Interviewer: What chemical problem does this site on carbon monoxide dehydrogenase, from Alphaproteobacteria, pose?

Designer: It mixes greasy side chains with positive charges, so a binder must cover the former without stranding the latter. The structures and outcomes here all come from computer prediction, and none is a laboratory measurement.

Interviewer: The target sequence is: MAFKMDGESVLPAGRETVWANLNDPETLKACIPGCQELEQKENGGFSAVVKVKIGPVSATFKGSVDLTDLDPPSGYRIVGQGEGGAAGFARGGATVGLIEQEDGTLLRYDVDAVIGGRLAQLGGRLVNGVAKKLADEFFAKFAQLIEERHGTASV

And the starting minibinder is: MPLTPEQRKYFADLFDRFFDEYTKNIDLTPEERKRIKKILKKWFLEFVEALIEFDKDLELDEEDMRNIFKFLMYVYYN

The two are predicted to dock like this:
């Protein structure tokens, strides 16, 4: 099943600060909902173990991504896959761009992936809705952490 | 937000219909049928409630509910 999703988030710091936190494994682990393990690979990419629970259903996904087209602090591309056993799998990538703004950074992302297994059986609408909400939760937490670490200390 | 009593009845009635439809050709004892129905119905209502709490803008039509039922049947047997 083809899966496409895009979105944006306004973040309360400059692009260099946003870039540094996006490449910090501890920050990513704190922001990814259900993240149990996250490690930076030798090539600069990431591997993670994430547990997702919706009602009575729980699945553990193991994923690995590589970063390409690095253009610090402006953007990069993510390419990778995740596997959740009987629940299914995802393969594909995302493009991330950071745009300087008056009061911070506009982050834009564009996901293009293939989803298979039993997750695809739920249908594109449900899968997209869950994925979008998880992304929103990530960026809400990410913005909160940036604000706590950087937003008020330099005034 | 928990499902309202009206929502629970609506989704429970949908479950009963899907369960009968998808199990009519499966060889189950009466005891197995009762036990499986009880467990899957609980899962179905909990899953739907969790989805609505997770994304309040999500509108679930009958096809979505059928897909949820089929997915939960798979999870139960695997």
């Amino acid at each position: 099943m083809a899966f496409k999703m895009d979105g944006e988030s306004v973040l309360p710091a400059g692009r260099e600060t946003v870039w540094a936190n996006l490449n910090d494994p501890e920050t990513l682990k704190a922001c990814i909902p259900g993240c149990q393990e996250l490690e930076q690979k030798e090539n600069g990419g990431f591997s993670a173990v994430v547990k997702v629970k919706i009602g009575p259903v729980s699945a553990t996904f193991k994923g690995s991504v590589d970063l390409t087209d690095l253009d610090p602090p402006s953007g990069y591309r993510i390419v990778g896959q995740g596997e959740g056993g009987a629940a299914g799998f995802a393969r594909g990538g995302a493009t991330v761009g950071l745009i300087e703004q008056e009061d911070g950074t506009l982050l834009r992302y564009d996901v293009d992936a293939v989803i298979g297994g039993r997750l695809a059986q739920l249908g594109g609408r449900l899968v997209n809705g869950v994925a979008k909400k998880l992304a929103d939760e990530f960026f809400a937490k990410f913005a909160q952490l940036i604000e706590e670490r950087h937003g008020t200390a330099s005034v | 937000m928990p499902l309202t009593p009206e929502q629970r009845k609506y989704f429970a009635d949908l479950f009963d219909r899907f369960f009968d439809e998808y199990t009519k050709n499966i060889d189950l004892t009466p005891e197995e049928r009762k036990r499986i129905k009880k467990i899957l119905k609980k899962w179905f209502l909990e899953f739907v409630e969790a989805l609505i709490e997770f994304d309040k803008d999500l509108e679930l039509d009958e096809e979505d509910m059928r897909n949820i039922f089929k997915f939960l049947m798979y999870v139960y047997y695997n």

How do they meet?

Designer: The target offers I54 and V57 on strands, G55 and P56 in the loop between them, and a helical stretch bearing L122, L126 and V130 among R118, R125 and K133. The binder's second helix lies against the strands and loop and reaches V130. Its third helix meets R118, L122, R125 and L126.

Interviewer: The first candidate makes two swaps in the binder, D64→L and N67→I. What happens?

Designer: The calculation disfavors it. In the binder's third helix, D64 forms a salt bridge with target R125, and N67 rests against target L122. Leucine cannot pair with that charge, but the candidate has no reliable pose, so neither swap can be singled out.

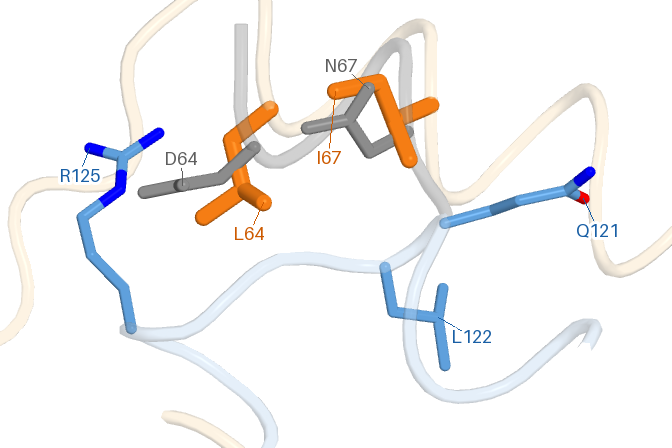
Binder swaps D64→L and N67→I beside target Q121, L122 and R125, with old side chains gray, new ones orange and target residues blue. These views use one predicted model apiece and draw its polar contacts as dashes; a bond that most other predictions lack is treated as absent in the text.

Interviewer: What about E46→N, F47→Q, F54→M and L60→Y together?

Designer: That set is strongly disfavored, with no convincing placement. Binder F47 normally covers target I54, P56 and V57, while binder F54 covers target V130, K133 and L134. E46 touches the target's P56, and L60 is peripheral. Polar glutamine on a greasy patch is a plausible culprit, though not an isolated one.

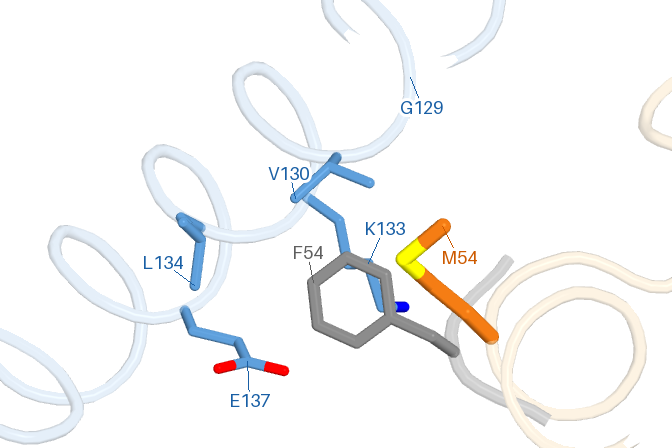
Binder F54→M near target V130, K133 and L134, with the candidate laid onto the earlier pose.

Interviewer: And E46→R alone?

Designer: The calculation is essentially indifferent. Arginine leans on target P56 from the second helix, just as glutamate does. Since the charge is reversed, charge seems to matter little here.

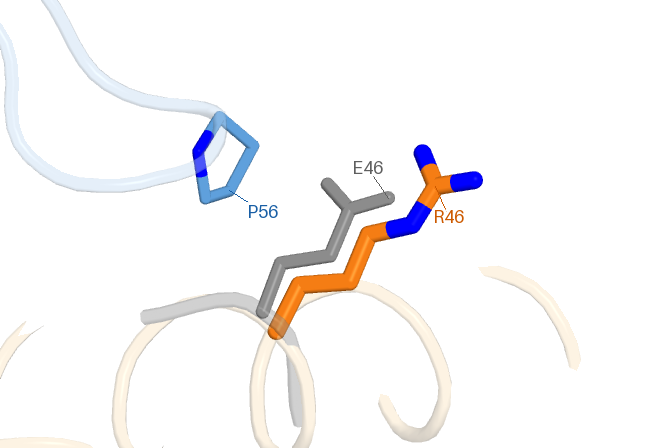
Binder E46→R beside target P56.

Interviewer: How does E46→H fare?

Designer: It is neither favored nor disfavored. Histidine keeps the contact with target P56 and adds G55 without apparent benefit, so the starting design stays.

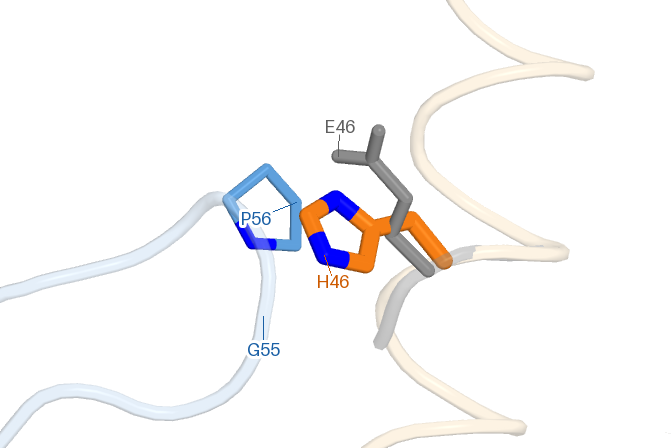
Binder E46→H beside target G55 and P56.

Interviewer: Suppose F47→L comes with F54→D.

Designer: The calculation strongly disfavors the pair and settles on no trustworthy pose. Both second-helix rings lose their place on hydrophobic target surface. Aspartate might suit the target's K133, but beside V130 and L134 it would probably pay for shedding water.

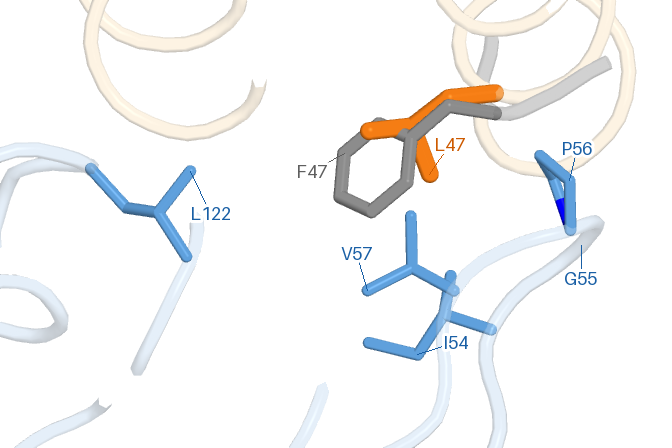
Binder F47→L near target I54, P56, V57 and L122.

Interviewer: What does Y74→D do?

Designer: It is strongly favored by the calculation and becomes the best design so far. Tyrosine, late in the third helix, simply lies against target R118. Aspartate keeps that contact, forms a salt bridge with the arginine and touches target Q121, while binder V75 also settles against R118. Matching the charge is the likely explanation.

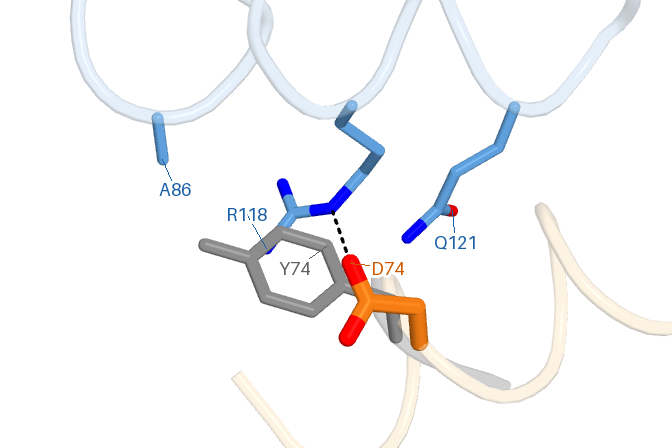
Binder Y74→D beside target R118 and Q121.

Interviewer: Building on that, what about L51→F with D74→E?

Designer: This candidate is disfavored. In the second helix, phenylalanine keeps the leucine's contacts with target I54 and L126 and adds V130. Glutamate preserves the bridge to target R118 but loses Q121, and binder V75 leaves R118. Either larger side chain could be disturbing the fit.

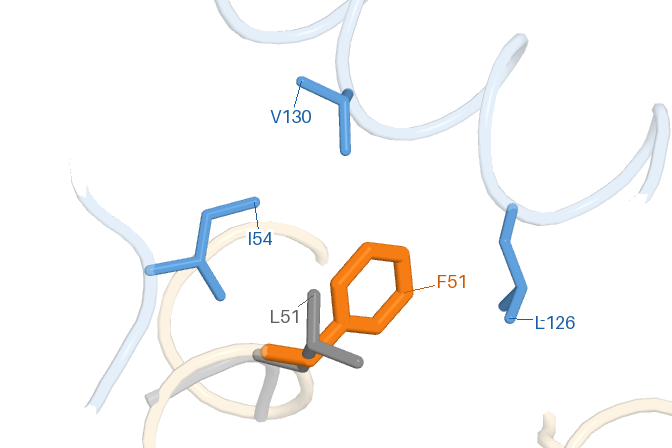
Binder L51→F among target I54, L126 and V130.

Interviewer: And I68→L with F71→Y?

Designer: The calculation disfavors these third-helix swaps. Binder I68 sits against target L126, which leucine only grazes. Tyrosine retains the phenylalanine's contacts with target V57, R118 and L122. Elsewhere, binder F47 loses target P56 and V57 while binder F54 finds new neighbors, suggesting that the second helix shifts.

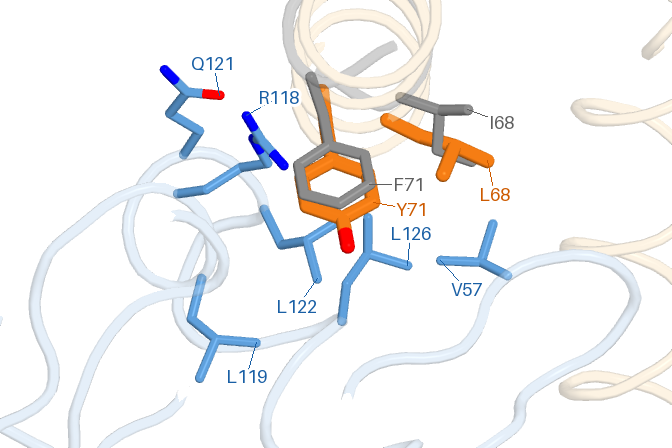
Binder I68→L and F71→Y near target V57, R118, L122 and L126.

Interviewer: What if F71→Y comes with D55→L, D61→N and D64→L?

Designer: That is heavily disfavored, and no dependable pose emerges. The binder's loop residues D55 and D61 only brush the target, but D64 supplies the bridge to target R125. Stripping acids from beside a positive surface may hurt, as may the hydroxyl added at 71.

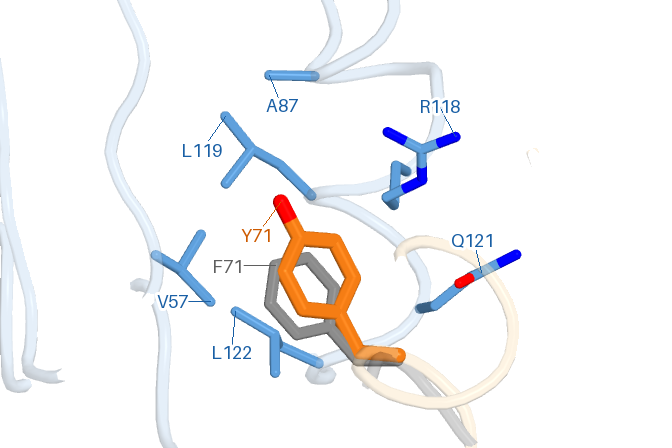
Binder F71→Y near target V57, R118 and L122, with the candidate laid onto the earlier pose.

Interviewer: How about F71→E by itself?

Designer: It is strongly disfavored by the calculation, leaving the binder without a credible placement. An acid near target R118 sounds attractive, but the original ring also covers target V57 and L122. I infer that this position needs hydrophobic cover more than a charge partner.

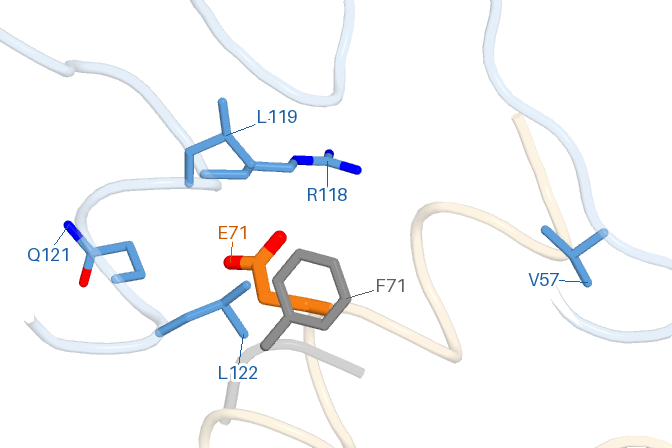
Binder F71→E near target V57, R118 and L122.

Interviewer: Take D55→S, D61→G, F71→L and N78→F.

Designer: The combination is disfavored. Leucine still meets target R118 and L122 but no longer reaches V57, and binder D74 loses its bridge to R118. The binder's loop positions 55 and 61 remain marginal, and its new terminal phenylalanine finds no lasting contact. Gains around target L122 and L126 apparently do not compensate.

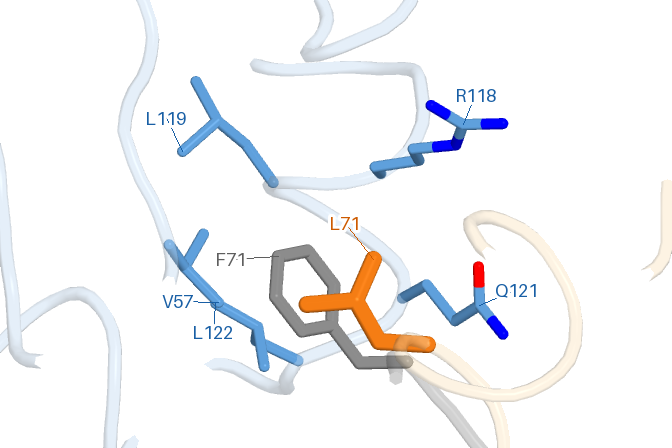
Binder F71→L near target V57, R118 and L122.

Interviewer: What does F47→L do on its own?

Designer: The calculation disfavors it. Leucine holds target I54 and P56 but gives up V57, and binder L51 slips off I54. Being hydrophobic is seemingly not enough, and the ring's breadth may be what spans this patch.

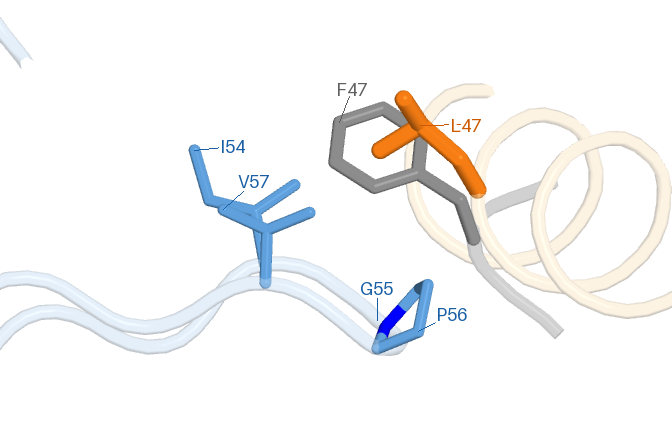
Binder F47→L beside target I54, P56 and V57.

Interviewer: And D74→F?

Designer: That swap is disfavored by a wide margin. Phenylalanine still touches target R118 and Q121, but the salt bridge disappears, as does binder V75's contact with R118. With tyrosine also inferior to aspartate, a ring looks like a poor substitute for the charge.

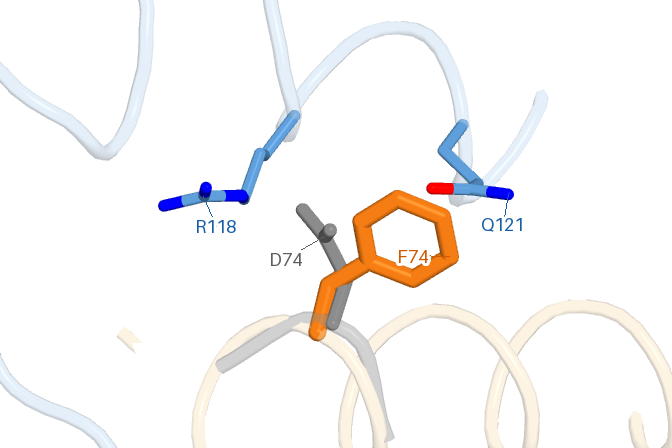
Binder D74→F beside target R118 and Q121.

Interviewer: What comes of M1→S with E46→M?

Designer: The calculation favors it, making this the best design so far. The binder's first residue has no steady target contact either way. Methionine lies across target G55 and P56, and binder L58 picks up target L126. A flexible, nonpolar chain may suit that loop, but histidine touches the same residues without a gain, and neither swap is tested alone.

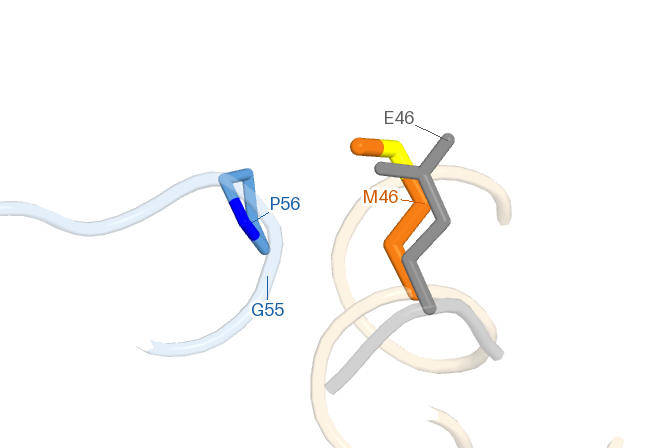
Binder E46→M beside target G55 and P56.

Interviewer: How do N67→Q and I68→V compare with that?

Designer: They are strongly disfavored. By now binder N67 both rests on target L122 and hydrogen-bonds to its backbone. The longer glutamine loses that bond and hardly reaches the surface, while the shorter valine only skims target L126. Side-chain length seems important here, though the blame cannot be divided.

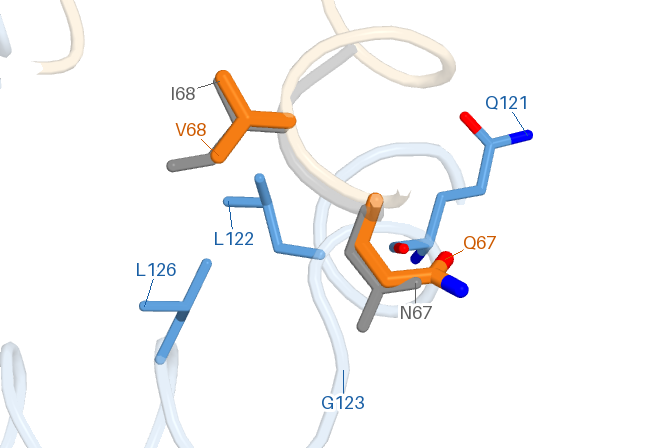
Binder N67→Q and I68→V near target Q121, L122 and L126.

Interviewer: What about N25→D with F54→M?

Designer: The calculation has no real preference, so they are not kept. Binder position 25 lies in a loop, out of steady contact. Methionine retains target V130 and K133 and gives up L134, with a backbone hydrogen bond forming to K133. The ring at binder position 54 appears replaceable.

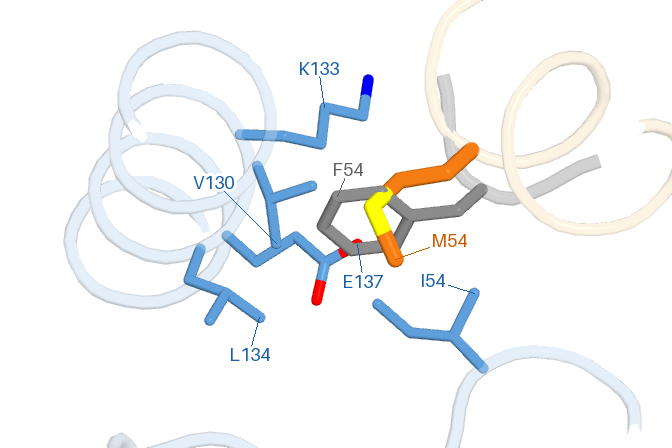
Binder F54→M beside target V130, K133 and L134.

Interviewer: And F47→M?

Designer: It is disfavored by the calculation. Methionine keeps target I54 and reaches L122 but abandons P56 and V57. Like leucine, it apparently cannot cover the strands and loop as the flat ring does.

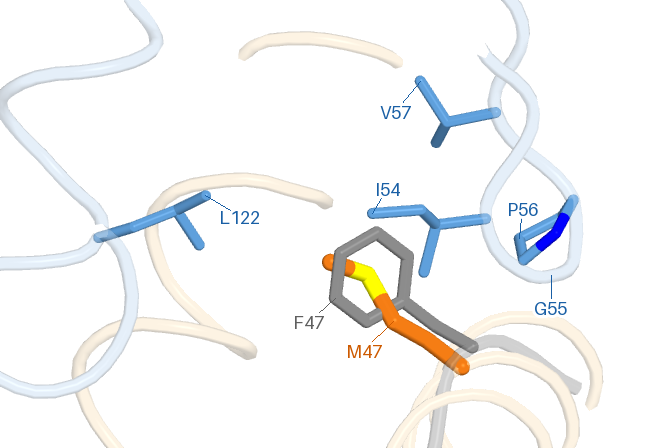
Binder F47→M near target I54, P56, V57 and L122.

Interviewer: What happens with L14→K, E53→K, F54→M and L60→P?

Designer: This set is favored and carried forward. Neither lysine, in the first and second helices, makes steady target contact. Methionine again holds target V130 and K133, and proline just brushes R125. The binder's loop seems to resettle, with its D57 making a backbone hydrogen bond to target R125 and its L58 moving from target L126 to G129 and V130. Proline might stiffen that loop, but no single swap can claim the gain.

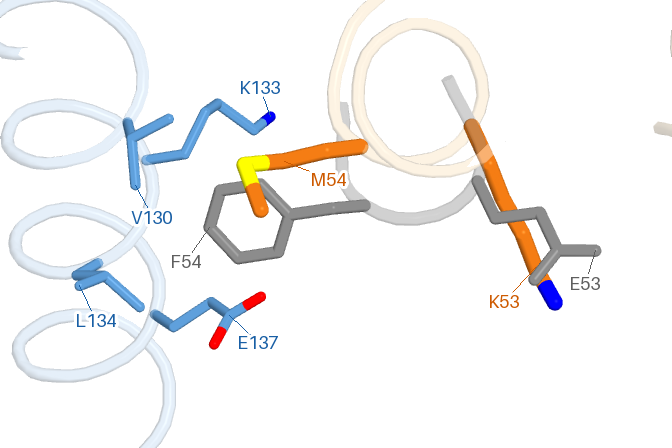
Binder F54→M and E53→K near target V130, K133 and L134.

Interviewer: Which design comes out best overall?

Designer: That last candidate, which the calculation strongly favors over the start, with a confidently predicted interface. It carries M1→S, L14→K, E46→M, E53→K, F54→M, L60→P and Y74→D.

Its sequence is: SPLTPEQRKYFADKFDRFFDEYTKNIDLTPEERKRIKKILKKWFLMFVEALIKMDKDLEPDEEDMRNIFKFLMDVYYN

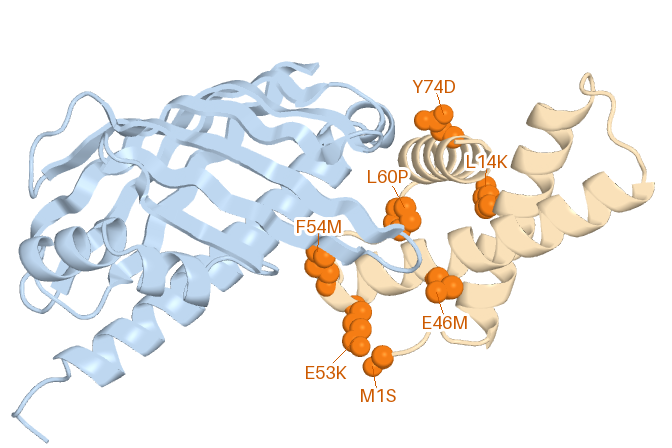
The whole final complex, with the target pale blue, the binder pale orange and side chains that differ from the start as orange spheres.

Interviewer: So what does this target want from a binder?

Designer: The predictions favor a hydrophobic center with acids at its rim. In the center, they favor phenylalanine at binder position 47, over target I54, P56 and V57, and at 71, over target V57, R118 and L122. At the rim, the clearest preference is aspartate at 74, facing target R118.

Evidence from combined swaps also supports keeping binder D64 against target R125, N67 at the backbone of target L122, and L51 and I68 on target L126. Binder position 46 is tolerant, and 54 accepts phenylalanine or methionine over target V130.

The predictions argue against replacing the ring at binder position 47 with leucine or methionine, putting an acid at 71, or placing an aromatic side chain at 74, where the target's arginine seems best served by a short acid.